Substitutions in a minibinder against an AB hydrolase-1 domain-containing protein

The target was an AB hydrolase-1 domain-containing protein from the Terrabacteria group.

Target sequence: MIFGAGERWVILVHGEGQDLDAWRSLAHLLSDRELCALAFDLPGHGASDGEWTAELAVPAVMSAVDFAKSAGAQQIHLIGAKIGALAVLAVAAHDRYQPHSIVALSPTIDERVAVMSLVREARAPKLILVGSLDAAGLKSAEAVYRGAIGHCELTQFPVSSEGTDLLAGDWGPHAREKVLAHLTHEG

Starting binder sequence: MPSIPDLLEGFPPEEQEELIRMFLKELPKLIKKIRKENGGDGPPTPEQIELLDRHLTTFAEWLEANQ

This is the structural model for those sequences.
Amino acid sequence: MIFGAGERWVILVHGEGQDLDAWRSLAHLLSDRELCALAFDLPGHGASDGEWTAELAVPAVMSAVDFAKSAGAQQIHLIGAKIGALAVLAVAAHDRYQPHSIVALSPTIDERVAVMSLVREARAPKLILVGSLDAAGLKSAEAVYRGAIGHCELTQFPVSSEGTDLLAGDWGPHAREKVLAHLTHEG
Amino acid sequence: MPSIPDLLEGFPPEEQEELIRMFLKELPKLIKKIRKENGGDGPPTPEQIELLDRHLTTFAEWLEANQ
């Protein structure tokens, strides 16, 4: 599903057990800022066919990047939640798929998706968001942060929310503002 | 690190009230989780005490960074 238009694209990758609907609020906000948002269902989620296995996340994100390029994208940003966050980091480590920037929401470490030595090779500017009361998510976010190369920011919110839920609720406006600033390089 | 009251003074009064409400709203959820994990009795574990402290620290750090 595509929201908005233009040459600056943001690819939105949901976490396990969700679908593209998790991104609707952010996708509309991005469209209002003249960014073209692409949200899609991972294999075995939402309207997508097939069985889910975590090994399919990286190829699915690569296919979304290739589609955006064929549709006229001149600048691509990747945003992922949980397992989708690890997938976008892994995709970004490949020379052909380097994005302009990366946002990781409560990244999950899962070697079925990618090994950490690959994830650490993603050089694009990174913003990692996590809830400080999400103990497992915080631990994983800190592991991604410690190994990162290039610009990397870890921002914590005083919540237990995970993934796309960081963008909702009382702290959601602040999280969305941080994401927008990162995508547009506003500080 | 300045205290949370001092950090809050850097925001407009109406934002201060909203930020305090948002911070406090997470405490019942955390306390409920702790009580569930401990079977309804007993003191918090060291790990649970760290979560409570982290909630305070994270809020203070956010206030400092966003003044």

All structures were computed, and every statement about binding is a prediction from a modeled interface, not a measurement.

Round 1 changed the binder's T to W at position 58, in helix 3, and the variant was predicted to bind far more weakly than the starting baseline. T58 had hydrogen-bonded to target S132 and nestled against S132, Q156, F157 and P158. With tryptophan there, the binder could not be placed reliably. The large ring probably did not fit a site suited to a small hydroxyl-bearing side chain.

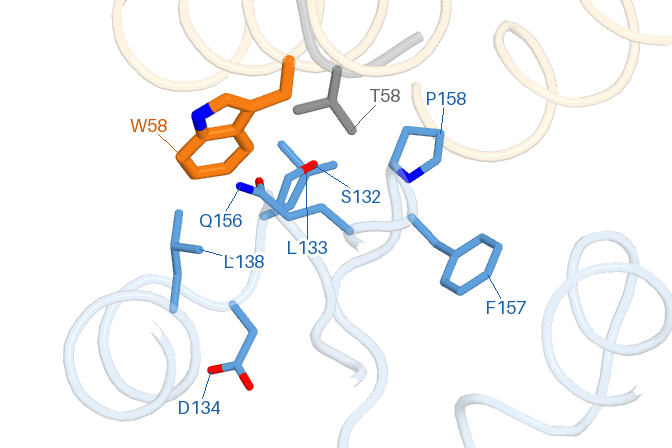
T to W at binder position 58, with the old side chain in gray, the new one in orange and target residues, including S132, Q156, F157 and P158, in blue. Here and below, any dashes link polar atoms that lie close in one sampled model; the text goes by what most predictions agree on, which may be fewer bonds.

In round 2, S to T at position 3 was predicted to be neutral. Neither side chain at this loop position made lasting contact with the target, and the baseline stayed as it was.

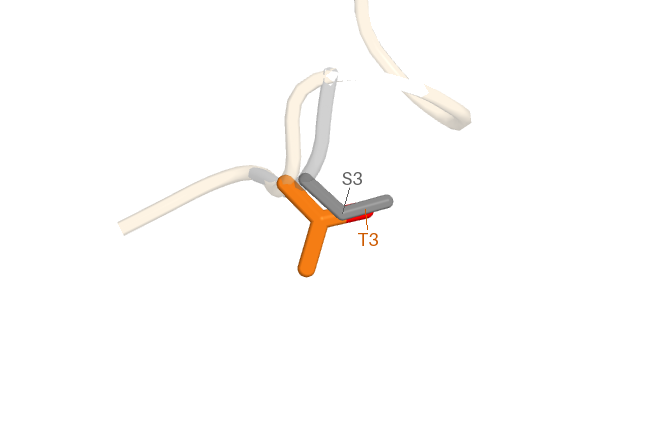
S to T at binder position 3, with no target residue near enough to draw.

Round 3 tried P to L at position 44, with no predicted change in binding. This loop residue did not engage the target as either proline or leucine, and the substitution was not kept.

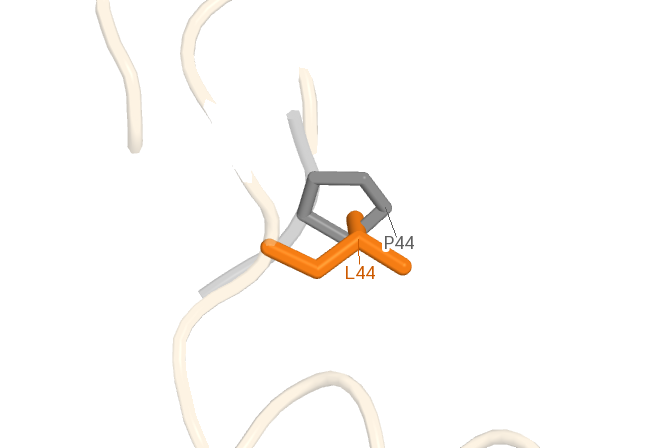
P to L at binder position 44, with no target residue in range.

E to K at position 26, in round 4, was predicted to be strongly deleterious. From helix 2, the binder's E26 had rested against target L133 and V159, whereas the lysine variant had no dependable docked arrangement. Reversing the charge may have been unfavorable, but the glutamate had no salt bridge to the target, so the contacts left the cause open.

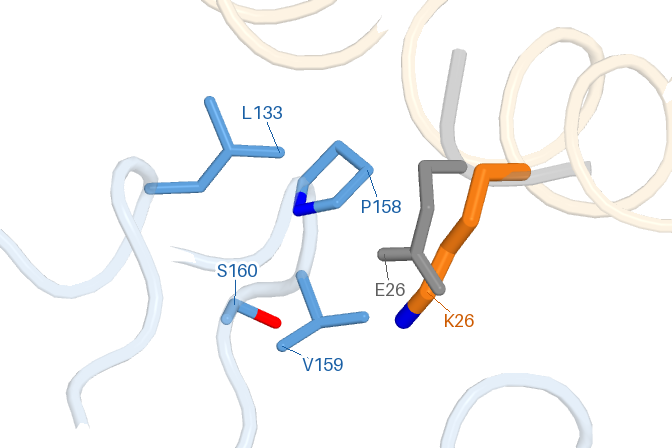
E to K at binder position 26, beside target L133, P158, V159 and S160.

Round 5 substituted K to A at position 25, in helix 2, and this design was expected to be a stronger binder. K25 had formed a salt bridge with target D170, which alanine only grazed. Elsewhere, binder L30 came to lie against target L133, and binder R54 gained a hydrogen bond to the backbone of target S132. An exposed salt bridge often contributes little, and removing the long lysine may have let the helices settle differently. This design became the baseline.

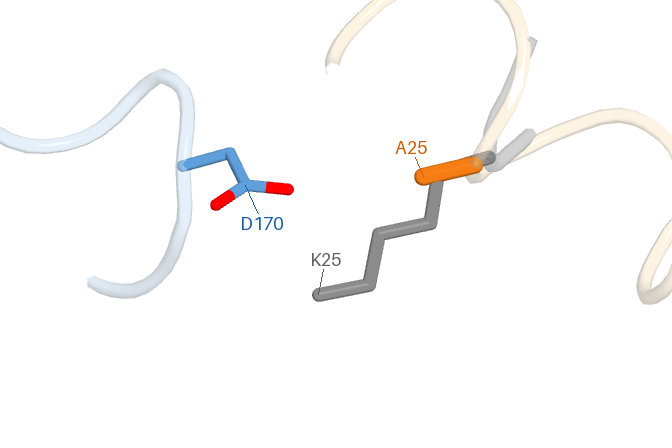
K to A at binder position 25, next to target D170.

Round 6 repeated P to L at position 44 on the new baseline, and it was again predicted to be neutral. The loop residue still had no stable contact with the target, so proline was retained.

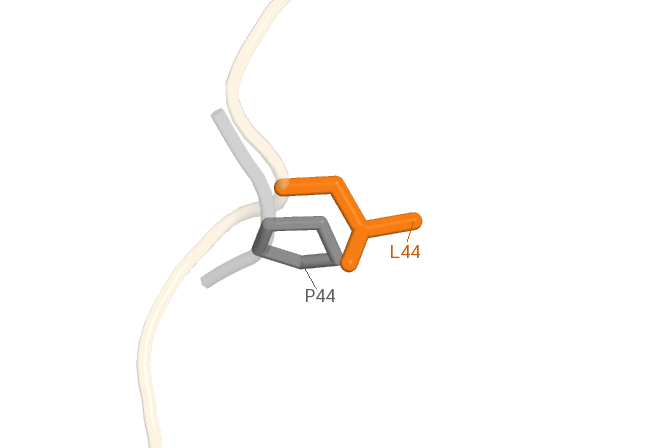
P to L at binder position 44, with no target residue close enough to show.

Round 7 combined E to Y at position 26 with F to Q at position 59, and the pair was predicted to bind much more weakly. In the baseline, E26 touched target V159, while F59 in helix 3 lay against target P158 and W171. The variant could not be docked with confidence. Replacing a nonpolar ring with a polar amide was a plausible cause, as was the bulk of the tyrosine, but the two effects could not be separated.

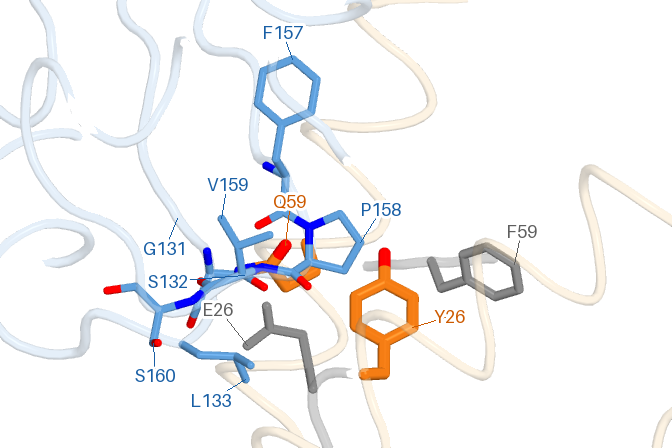
E to Y at binder position 26 and F to Q at position 59, overlaid on the baseline pose near target L133, F157, P158, V159 and S160.

In round 8, E to H at position 26 and L to F at position 51 together were predicted to be deleterious. H26 kept the contact with target V159, reached target S160 and hydrogen-bonded to its backbone. F51, in helix 3, met target L133 as the leucine had. These contacts did not explain the decline, and neither substitution could be singled out. Despite its added hydrogen bond, the pair was dropped.

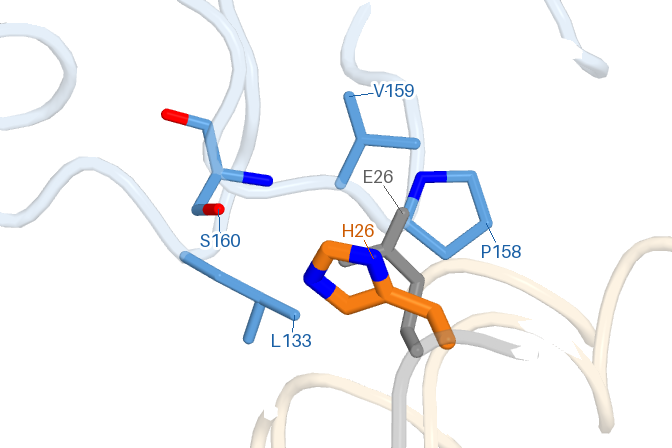
E to H at binder position 26, with target L133, P158, V159 and S160.

For round 9, E to A at position 64 left predicted binding about the same. This helix 3 position had no persistent target contact before or after, and the baseline was unchanged.

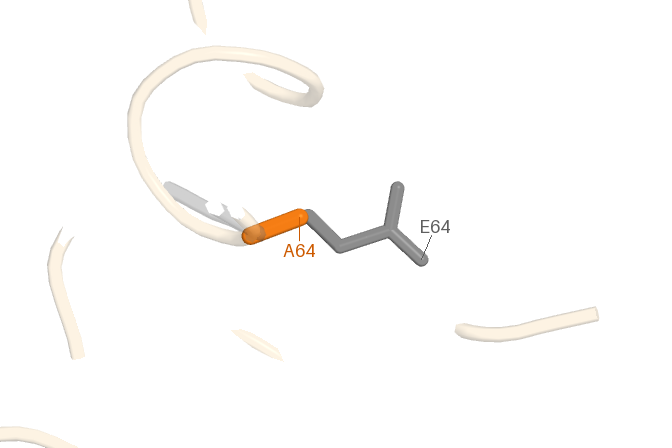
E to A at binder position 64, with no target residue nearby to draw.

Round 10 changed W to R at position 62, giving what was expected to be a far weaker binder. W62, in helix 3, had spread its ring against target F157, W171 and H174. With arginine, no reliable complex emerged. A flexible, charged side chain was probably a poor replacement for a broad indole on this aromatic patch.

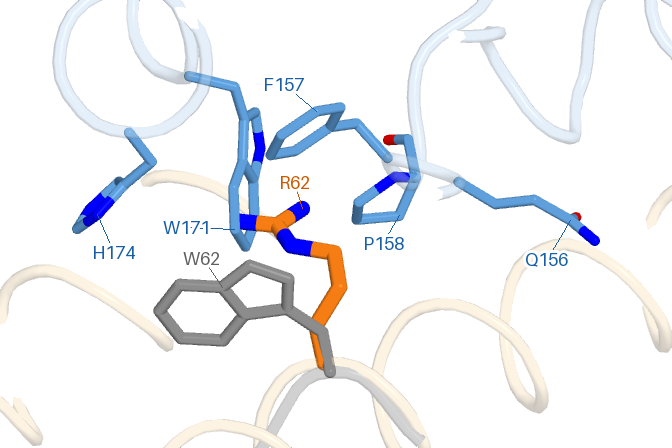
W to R at binder position 62, overlaid on the baseline pose near target F157, W171 and H174.

Round 11 paired E to R at position 17 with L to E at position 24, and the design was predicted to bind more tightly. Both positions lay in helix 2, and neither held a contact with the target before or after, so the contacts offered no explanation. An effect on the helix itself or on the binder's charge distribution was possible. Both substitutions entered the baseline, with no way to credit either alone.

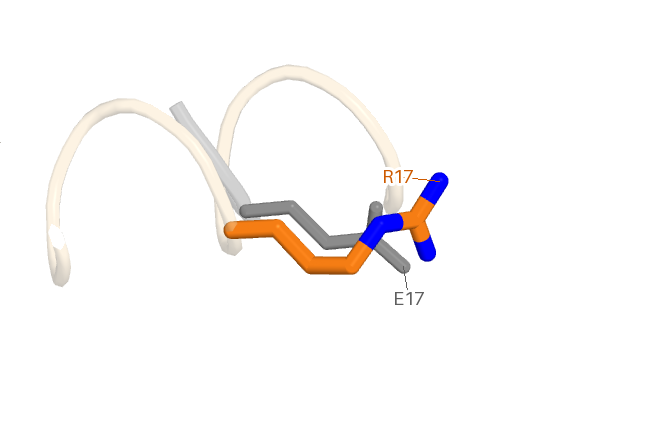
E to R at binder position 17, with no target residue within drawing range.

K to A at position 32, in round 12, was predicted to be neutral. Neither residue at this helix 2 position engaged the target consistently, and the lysine stayed.

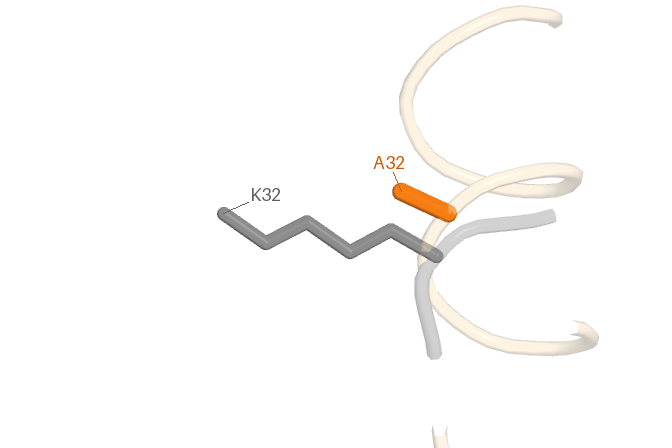
K to A at binder position 32, with no target residue close enough to appear.

Round 13 tested F to H at position 59, which was predicted to be severely deleterious. The phenylalanine's contacts with target P158 and W171 gave way to a model in which the binder's placement was uncertain. Histidine is also a flat ring, but it is smaller and more polar, which suggested that this site needed nonpolar surface as well.

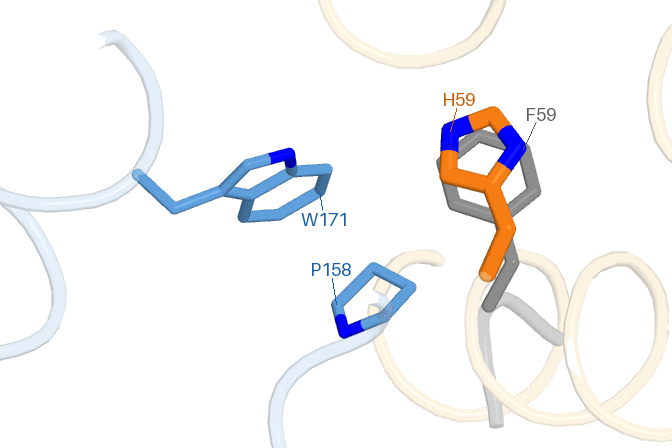
F to H at binder position 59, beside target P158 and W171.

With F to M at position 59, in round 14, the binder was predicted to bind far more weakly. M59 still reached target W171 but lost target P158. Methionine is nonpolar, so hydrophobicity alone did not seem sufficient. Taken with the histidine and glutamine variants, this pointed to a need for a ring that was both nonpolar and broad enough to cover the two target residues. F59 remained.

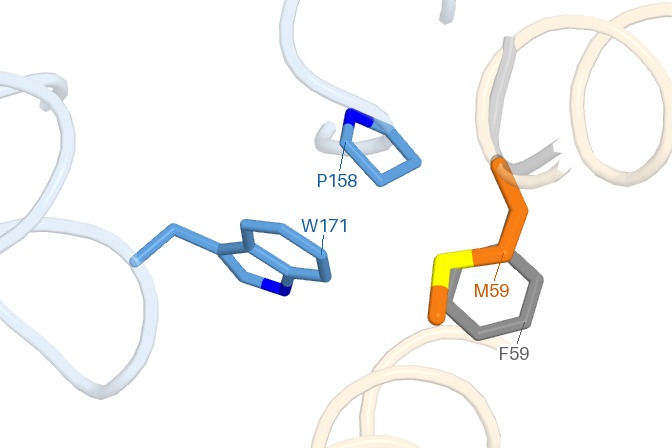
F to M at binder position 59, with target P158 and W171.

Round 15 introduced L to Y at position 30, in helix 2, and the substitution was predicted to be beneficial. By this point L30 only brushed target L133, whereas the tyrosine sat firmly against it. Binder E26 also gained contact with target W171, and binder K33 formed a hydrogen bond to the backbone of target S160 and a salt bridge with target E162. The larger ring probably filled a gap and helped seat this stretch of helix. Y30 was carried into the baseline.

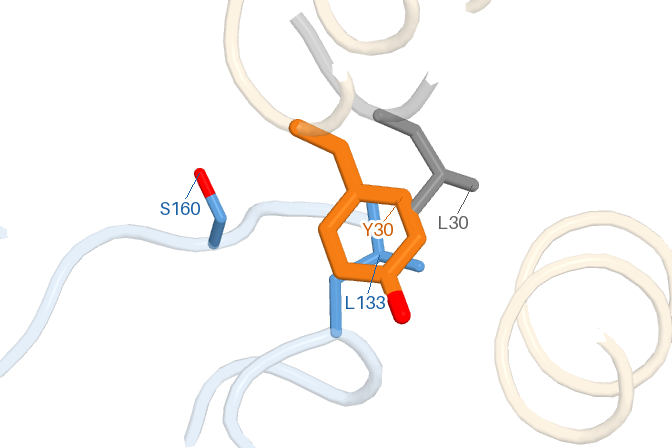
L to Y at binder position 30, near target L133 and S160.

In round 16, L to S at position 51 gave a design expected to be a stronger binder. L51 had touched target L133 and A135, and serine kept only the L133 contact. Binder R54 lost a salt bridge with target E142 and regained its hydrogen bond to the backbone of target S132, which had lapsed since round 5. A smaller side chain may have let helix 3 sit more comfortably against that target loop. This reading fit the phenylalanine variant of round 8, although that one carried a second change. S51 was kept.

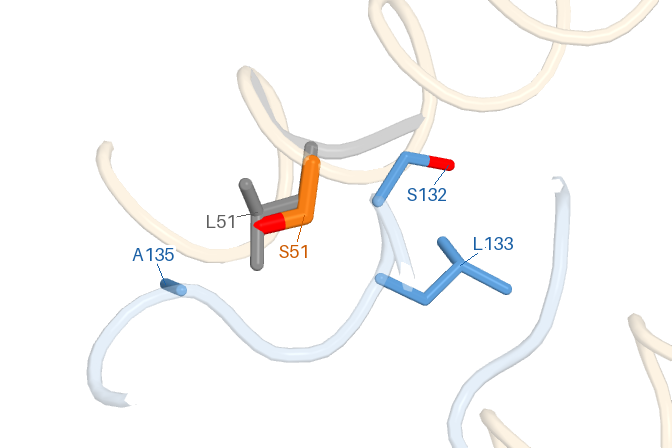
L to S at binder position 51, near target S132, L133 and A135.

The design from round 16 was the best overall. It carried E to R at position 17, L to E at position 24, K to A at position 25, L to Y at position 30 and L to S at position 51. It was predicted to bind far more tightly than the starting design, and its interface was modeled with confidence.

Final binder sequence: MPSIPDLLEGFPPEEQRELIRMFEAELPKYIKKIRKENGGDGPPTPEQIESLDRHLTTFAEWLEANQ

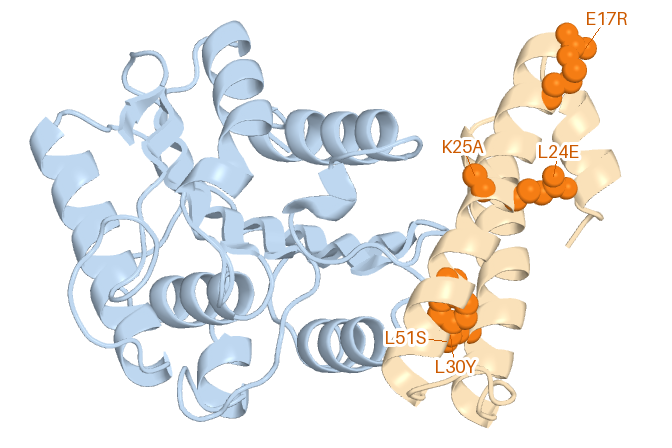
The whole final complex, with the target in pale blue, the binder in pale orange and the side chains that differ from the start as orange spheres.

For this target, the predictions favored a core of three binder residues on helix 3. Position 58 suited a small threonine, hydrogen-bonded to target S132 and tucked against Q156, F157 and P158. Position 59 suited phenylalanine across target P158 and W171, and position 62 suited tryptophan against target F157, W171 and H174. Binder M22 and H55 added contacts around this core but were never varied.

Around target L133, the predictions favored tyrosine at binder position 30 and a small serine at 51, with binder R54 reaching the backbone of target S132. Glutamate remained the preferred residue at binder position 26, beside target V159, though only lysine was tested there alone. The final model also had salt bridges from binder R21, K33 and E47 to target D170, E162 and K139, respectively. Their individual value was untested, and at binder position 25 alanine was favored over a bridging lysine.

The predictions argued against bulk at binder position 58, a polar or non-aromatic side chain at 59, arginine at 62 and lysine at 26. Substitutions away from the interface were mostly predicted to be neutral, apart from the favorable but unexplained pair at positions 17 and 24.